The target is the small ribosomal subunit protein uS17c from the red alga Cyanidium caldarium. The binding site centres on its C-terminal strand and takes in parts of a neighbouring strand and nearby loops. The binder is a 113-residue nanobody.

Target sequence: MSAKEIIGIVITKSLDKTAIVKTQSKSSHERYVKIIKKVKKYTVHDRENISRVGDKVIILQTRPLSKTKRWVIKSIL

Starting nanobody sequence: DVQLQASGGGSVQAGGSLRLSCVASQNLSDDVTMGWYRQVPGSQRERVALIYKTNKNYAGSVEGRFTISRDNAKNSIYLQMNNLKPEDSAVYYCRAIDFRSYWGQGTQVTVSS

Co-folded model of the target and the binder:
């Protein structure tokens, strides 16, 4: 199985070994000239607390670590 | 597992230059982030520079003065430090990040007024 990688920004580190990561994508609507931004938030496992708020990170989709953690920090950019 | 060997520290006068080197024990691909951190006694290690593929990221206090680079043929990263200031004095550590952290031993940089 191929693993999915996403780039985002760490916005919260309130829980130990957990980061909340925000991603941003753009979409164009056929009937509008405007670009519509999509913001998604991910609960990400950060086992060694390698990230901090504001970091640009690569997250990788994994098997569920908990009900809310299906992602891990792969690296920091 | 990855072992990192940092070198190149020393003493210099303010305004001087040093080049740090970090050699990895095995080939690391460009998609493994590597970088430099520094620590003064009583403080946490602070990020200085990261490199991932062609992307380079610097702490604001060193931007324009320090340059990180990678030579994949030598399994090495470098930190060219120019226009050094006394506040740059610290122990410098290299780091590789691939789902976890791998740290080298520190190399001391001392900048005199």

Residues are numbered sequentially along each chain, not by an antibody scheme. All structures and effects described here are computed rather than measured, with each design judged at its predicted interface.

In the starting model, CDR1 of the binder uses Asp31 to form a salt bridge with target Lys74, and Thr33 to hydrogen-bond with target Ser75 and the Ile76 backbone. In CDR2, Leu50 and Tyr52 together cover target Ile58, Ile76 and Leu77. In CDR3, Ile97 lies against target Ser75 and Ile76, Phe99 meets target Leu60, Val72 and Lys74, and Arg100 pairs with target Glu48. Framework Arg47 adds a salt bridge to target Asp55. Each round is compared with the baseline, the best design so far, which is initially the starting nanobody.

## Round 1: Arg95Trp

Arg95Trp in CDR3 gives much lower predicted affinity and is not kept. The arginine only grazes target Ile50 and Ile76, and with tryptophan the nanobody cannot be placed reliably on the target. A rigid ring may fit poorly among the present CDR3 neighbours, but the contacts do not establish a cause.

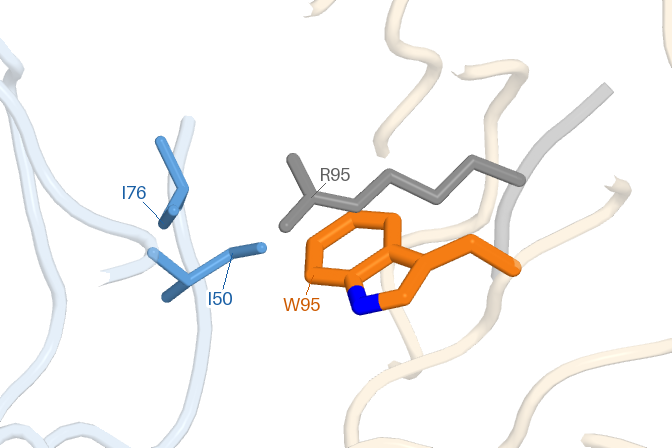
Arg95Trp near target Ile50 and Ile76, with the old side chain in gray, the new one in orange and target residues in blue. The close-ups each come from a single predicted structure, whose polar contacts are dashed; only those that persist from model to model count as bonds in the text.

## Round 2: Asp31Glu

Asp31Glu in CDR1 leaves predicted affinity essentially unchanged, and the baseline stands. Both acids form a salt bridge with target Lys74, whose flexible side chain can presumably reach a carboxylate at either length.

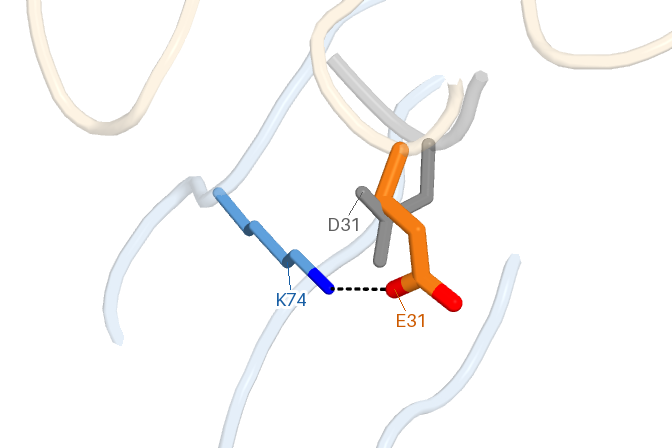
Asp31Glu beside target Lys74.

## Round 3: Phe99Gln and Ser101Glu

With Phe99Gln and Ser101Glu in CDR3, the nanobody is expected to be a much weaker binder, and both are discarded. In the baseline, Phe99 covers target Leu60, Val72 and Lys74 and shares a backbone hydrogen bond with the lysine, while binder Ser101 brushes target Glu48 and Ile50. The variant has no dependable binding geometry. Lost hydrophobic contact and repulsion from target Glu48 are both plausible causes, and cannot be separated.

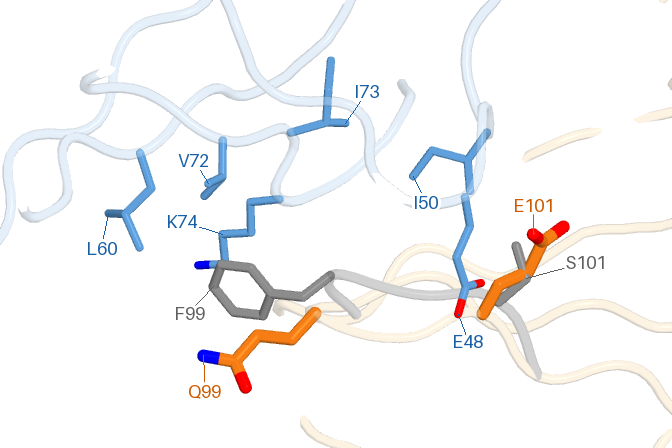
Phe99Gln and Ser101Glu laid onto the baseline pose, with target Glu48, Ile50, Leu60, Val72 and Lys74.

## Round 4: Thr33Pro

Thr33Pro in CDR1 lowers predicted affinity sharply, so threonine stays. Thr33 hydrogen-bonds to target Ser75 and the Ile76 backbone and rests against Ile76, whereas the proline variant yields no trustworthy complex. Proline has neither a hydroxyl nor a backbone NH and restricts the main chain, so it may disturb both bonding and local shape.

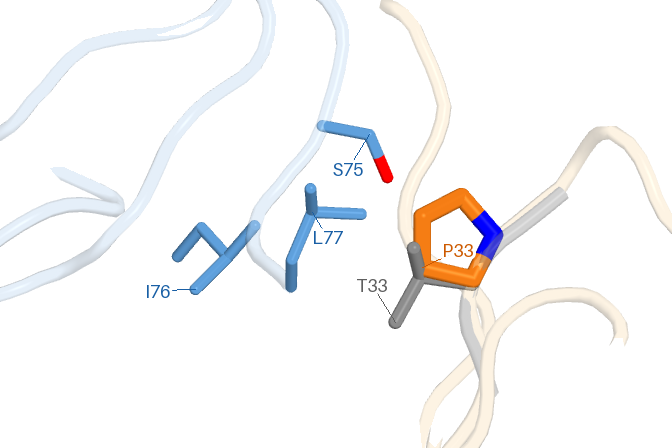
Thr33Pro laid onto the baseline pose, with target Ser75, Ile76 and Leu77.

## Round 5: Asp31Ser and Tyr52Trp

Asp31Ser in CDR1 and Tyr52Trp in CDR2 give about the same predicted affinity, and neither is adopted. Position 31 trades its salt bridge with target Lys74 for a backbone hydrogen bond to target Ser75, and tryptophan covers target Ile58 and Leu77 as tyrosine does. Binder Thr33 and Ile97 lose their hydrogen bonds to target Ser75. These changes either balance or matter little.

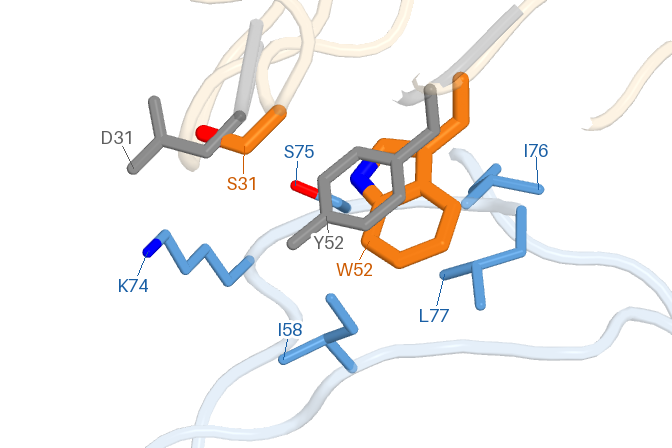
Asp31Ser and Tyr52Trp with target Ile58, Lys74, Ser75 and Leu77.

## Round 6: Asp98Tyr and Phe99Leu

The CDR3 pair Asp98Tyr and Phe99Leu raises predicted affinity, and both enter the baseline. Asp98 scarcely reaches target Lys74, whereas Tyr98 lies against it. Leu99 keeps the contact and backbone hydrogen bond with that lysine but gives up target Leu60 and Val72.

Elsewhere, hydrogen bonding to target Ser75 shifts from binder Thr33 and Ile97 to the Asp31 backbone. Binder Tyr52 gains contact with that serine, and Ile97 exchanges target Ile76 for Ile50. An aromatic ring suits the long hydrocarbon stem of lysine, which may explain the gain, although neither mutation is tested alone.

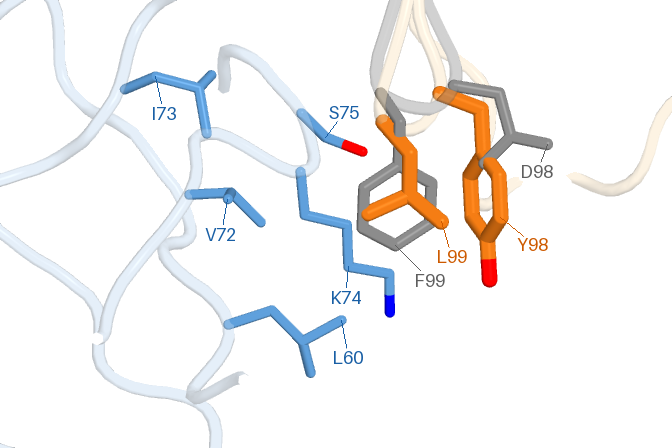
Asp98Tyr and Phe99Leu with target Leu60, Val72 and Lys74.

## Round 7: Val32Thr

Val32Thr in CDR1 is expected to make a stronger binder and is carried forward. Neither residue touches the target consistently, but binder Leu99 now reaches target Leu60. Threonine keeps valine's branched shape while replacing a methyl with a hydroxyl, so the effect is probably indirect, perhaps through the way the loops settle.

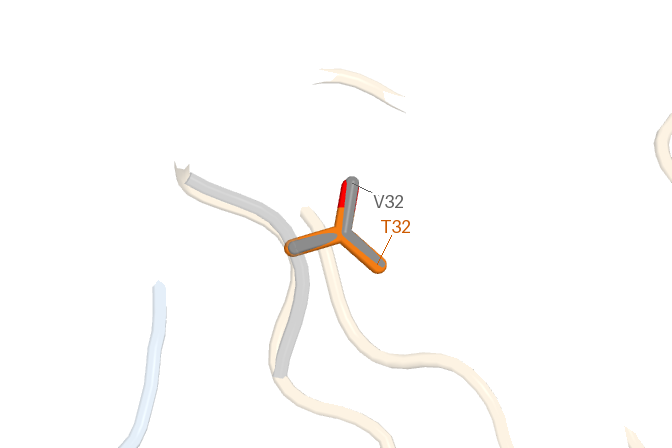
Val32Thr, with no target residue close enough to be drawn.

## Round 8: Asn57Arg

After Asn57Arg in CDR2, predicted affinity is about level, and asparagine is retained. Either side chain hydrogen-bonds to the backbone of target Leu77, and the added length and charge bring no further steady contact.

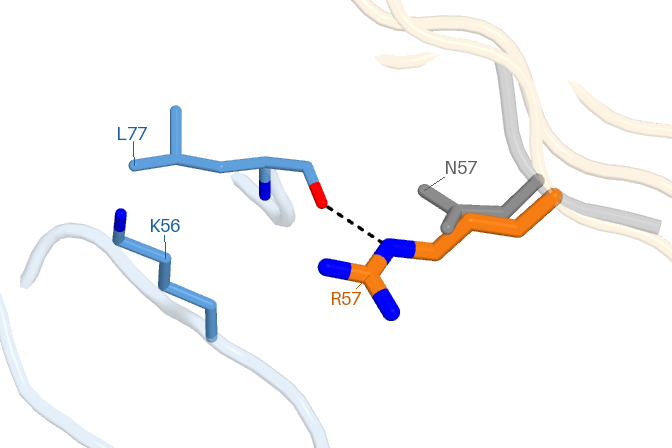
Asn57Arg near target Lys56 and Leu77.

## Round 9: Arg95Trp and Ile97Tyr

When Arg95Trp is combined with Ile97Tyr in CDR3, predicted affinity is higher, and the variant becomes the baseline. Both old residues rest against target Ile50. Trp95 now spans target Ile50 and Ile76, while Tyr97 meets target Ile50, Ile73 and Lys74 and hydrogen-bonds to the Ile73 backbone. Binder Leu50, Leu99 and Ser101 lose contact with target Ile76, Leu60 and Ile50, respectively.

The two rings appear to cover this isoleucine-rich patch more fully. Since Arg95Trp alone is strongly unfavorable in round 1, its effect depends on context, which could mean Tyr97, the mutations adopted in between, or both.

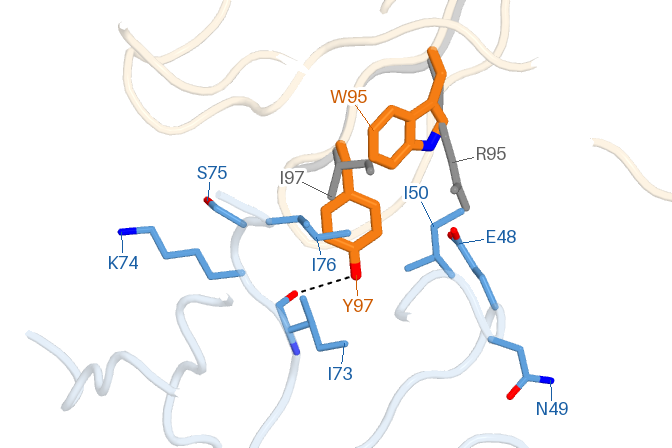
Arg95Trp and Ile97Tyr with target Ile50, Ile73, Lys74 and Ile76.

## Round 10: Asp31Ser and Tyr97Ile

Asp31Ser in CDR1 with the CDR3 reversion Tyr97Ile gives far lower predicted affinity, leaving the baseline in place. Ser31 loses the aspartate's hold on target Lys74 and Ser75. Ile97 sits against target Ser75 and Ile76, abandoning the tyrosine's contacts and its bond to target Ile73. New contacts from binder Thr33 to target Ser75 and binder Trp103 to target Ile50 do not compensate.

Asp31Ser is tolerated in round 5, and binder Trp95 with Ile97 also fares badly in round 1. The reversion is therefore the likelier cause, though it is not isolated.

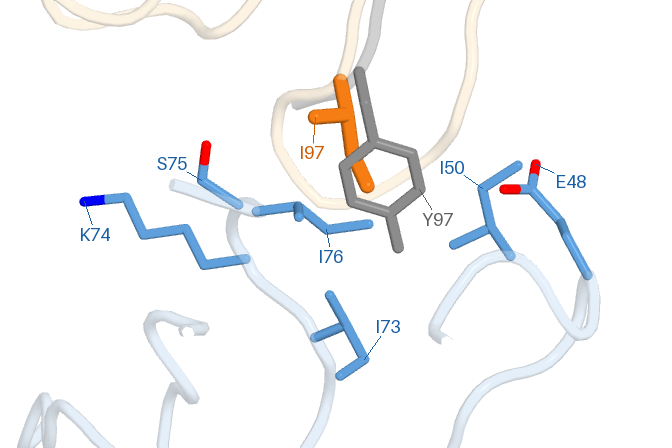
Tyr97Ile with target Ile50, Ile73, Lys74, Ser75 and Ile76.

## Round 11: Tyr98Val

The CDR3 variant Tyr98Val is expected to be a weaker binder and is set aside. Valine fails to maintain the ring's contact with target Lys74, which also loses its close packing with binder Asp31 and its backbone bond to binder Leu99. At target Ile76, binder Leu50 takes over from Trp95. This single mutation suggests that Tyr98 both covers the lysine and helps position the rest of CDR3.

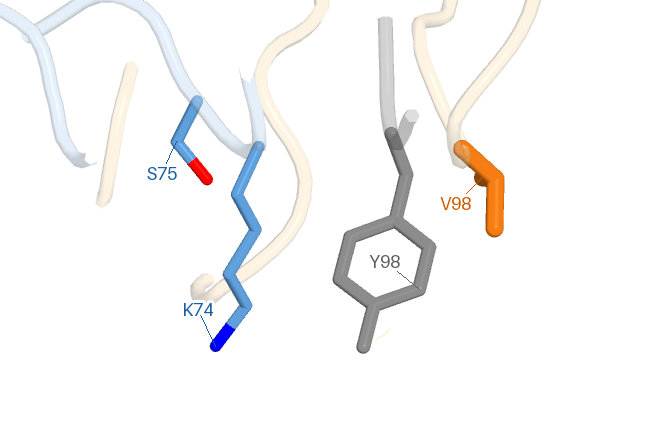
Tyr98Val near target Lys74 and Ser75.

## Round 12: Tyr98Gln and Ser101Lys

Tyr98Gln and Ser101Lys, both in CDR3, lower predicted affinity and are dropped. Like serine, Lys101 hydrogen-bonds with target Glu48, and it adds packing against that residue and target Ile50. However, Gln98 makes no lasting contact, binder Leu99 loses its bond and packing with target Lys74, and binder Trp95 leaves target Ile76. The resemblance to round 11 points to the missing tyrosine.

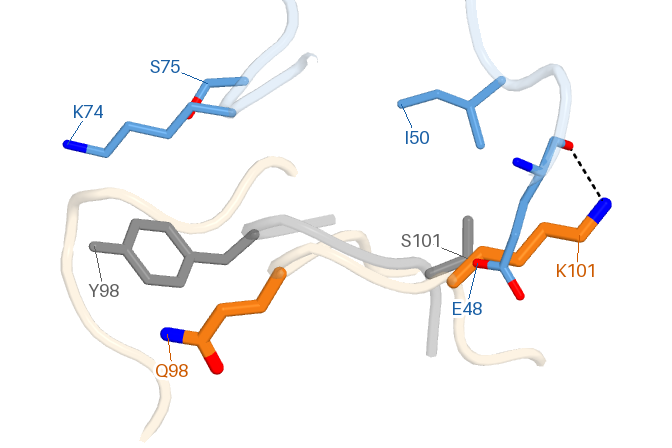
Tyr98Gln and Ser101Lys with target Glu48, Ile50, Lys74 and Ser75.

## Round 13: Tyr52Arg and Tyr97Phe

With Tyr52Arg in CDR2 and Tyr97Phe in CDR3, a weaker binder is expected, so both tyrosines remain. Arg52 keeps target Leu77 but loses Ser75. Phe97 preserves the ring contacts and adds target Ser75, but it has no hydroxyl, and the bond to the target Ile73 backbone disappears. Binder Asp31 also loses its salt bridge and packing with target Lys74, and binder Arg100 comes close to another arginine. Either mutation could be responsible.

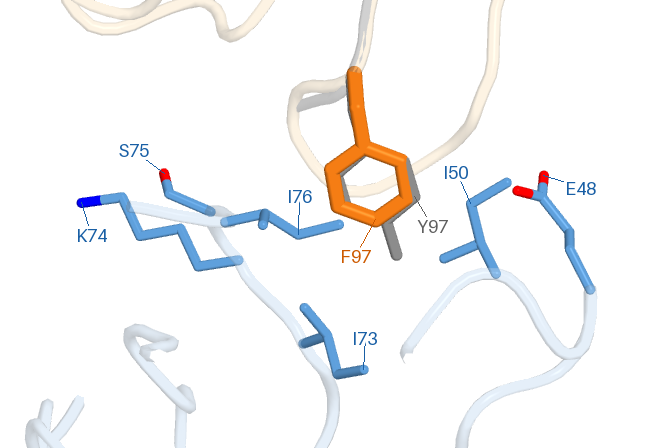
Tyr97Phe with target Ile50, Ile73, Lys74 and Ser75.

## Round 14: Thr33Ser and Leu50Val

Thr33Ser in CDR1 and Leu50Val in CDR2 make no appreciable difference to predicted affinity, and the baseline is unchanged. Serine preserves the contact with target Ile76 and the bond to its backbone, suggesting that threonine's methyl is dispensable. At binder position 50, both side chains only skim target Ile76 and Leu77.

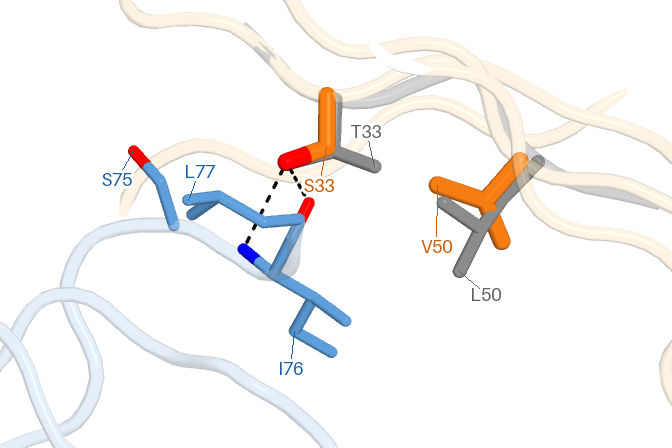
Thr33Ser and Leu50Val with target Ser75, Ile76 and Leu77.

## Round 15: Tyr98Lys and Ser101Gly

For Tyr98Lys with Ser101Gly in CDR3, predicted affinity is lower, and neither is kept. Lys98 makes no stable contact with target Lys74, and Gly101 retains only the backbone bond to target Glu48. Binder Leu99 again loses its bond to target Lys74, and binder Trp95 its contact with target Ile76. Repulsion between the lysines may contribute, but uncharged replacements show the same losses, so removal of the ring is the more consistent explanation.

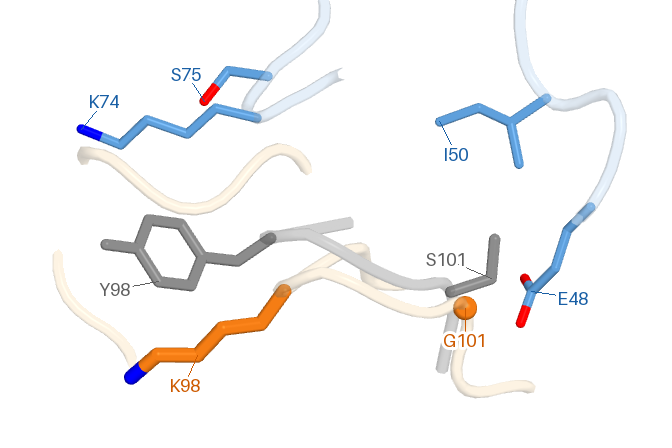
Tyr98Lys and Ser101Gly with target Glu48, Ile50, Lys74 and Ser75.

## Round 16: Asp31Gly and Tyr52Trp

A nanobody with Asp31Gly in CDR1 and Tyr52Trp in CDR2 is expected to bind about as strongly as the baseline and does not replace it. Glycine loses the salt bridge and packing with target Lys74 but keeps the backbone bond to target Ser75. Tryptophan holds target Leu77 and exchanges Ser75 for Ile58. The salt bridge thus seems dispensable, unless the larger ring offsets its loss.

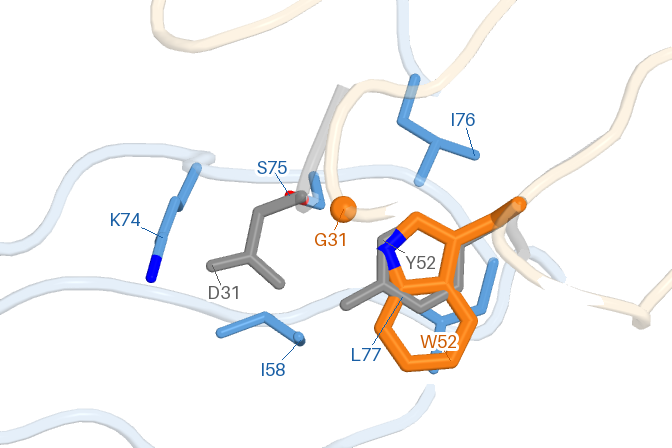
Asp31Gly and Tyr52Trp with target Ile58, Lys74, Ser75 and Leu77.

## Round 17: Asn57Glu

Asn57Glu in CDR2 leaves predicted affinity much as it is and is not adopted. The hydrogen bond to the backbone of target Leu77 gives way to a marginal contact, suggesting that this bond at the end of the target chain contributes little.

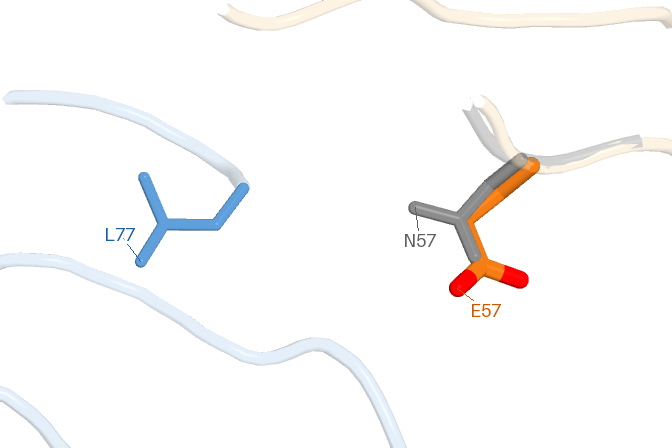
Asn57Glu near target Leu77.

## Final design and target preferences

The best design is the round 9 baseline, carrying Val32Thr, Arg95Trp, Ile97Tyr, Asp98Tyr and Phe99Leu. Its predicted affinity is much higher than that of the starting nanobody, and its interface is modelled with confidence.

Final nanobody sequence: DVQLQASGGGSVQAGGSLRLSCVASQNLSDDTTMGWYRQVPGSQRERVALIYKTNKNYAGSVEGRFTISRDNAKNSIYLQMNNLKPEDSAVYYCWAYYLRSYWGQGTQVTVSS

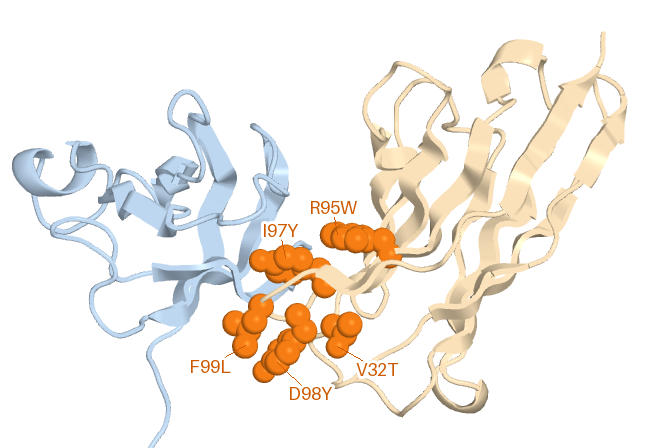
The final complex, with the target in pale blue, the binder in pale orange and side chains that differ from the start as orange spheres.

The predictions favor an aromatic CDR3 over target Ile50 and the strand from Ile73 to Ile76. On the binder, Trp95 covers isoleucines, Tyr97 combines ring packing with a hydrogen bond to the target backbone, and Tyr98 lies against target Lys74, where Leu99 pairs backbone with backbone. In support, they favor threonine at binder position 32 and a small hydroxyl-bearing residue at 33. Binder Ser101 and Arg47 engage target Glu48 and Asp55, respectively, although their individual contributions are untested.

Binder positions 31, 50 and 57 appear more permissive, and 52 accepts tyrosine or tryptophan. The predictions disfavor proline at 33, Trp95 alongside Ile97, and loss of the ring at 98. They also disfavor Gln99 with Glu101 and Arg52 with Phe97, each tested only as a pair. Overall, they favor broad aromatic contact and preserved hydrogen bonds to the backbone of the target's C-terminal strand.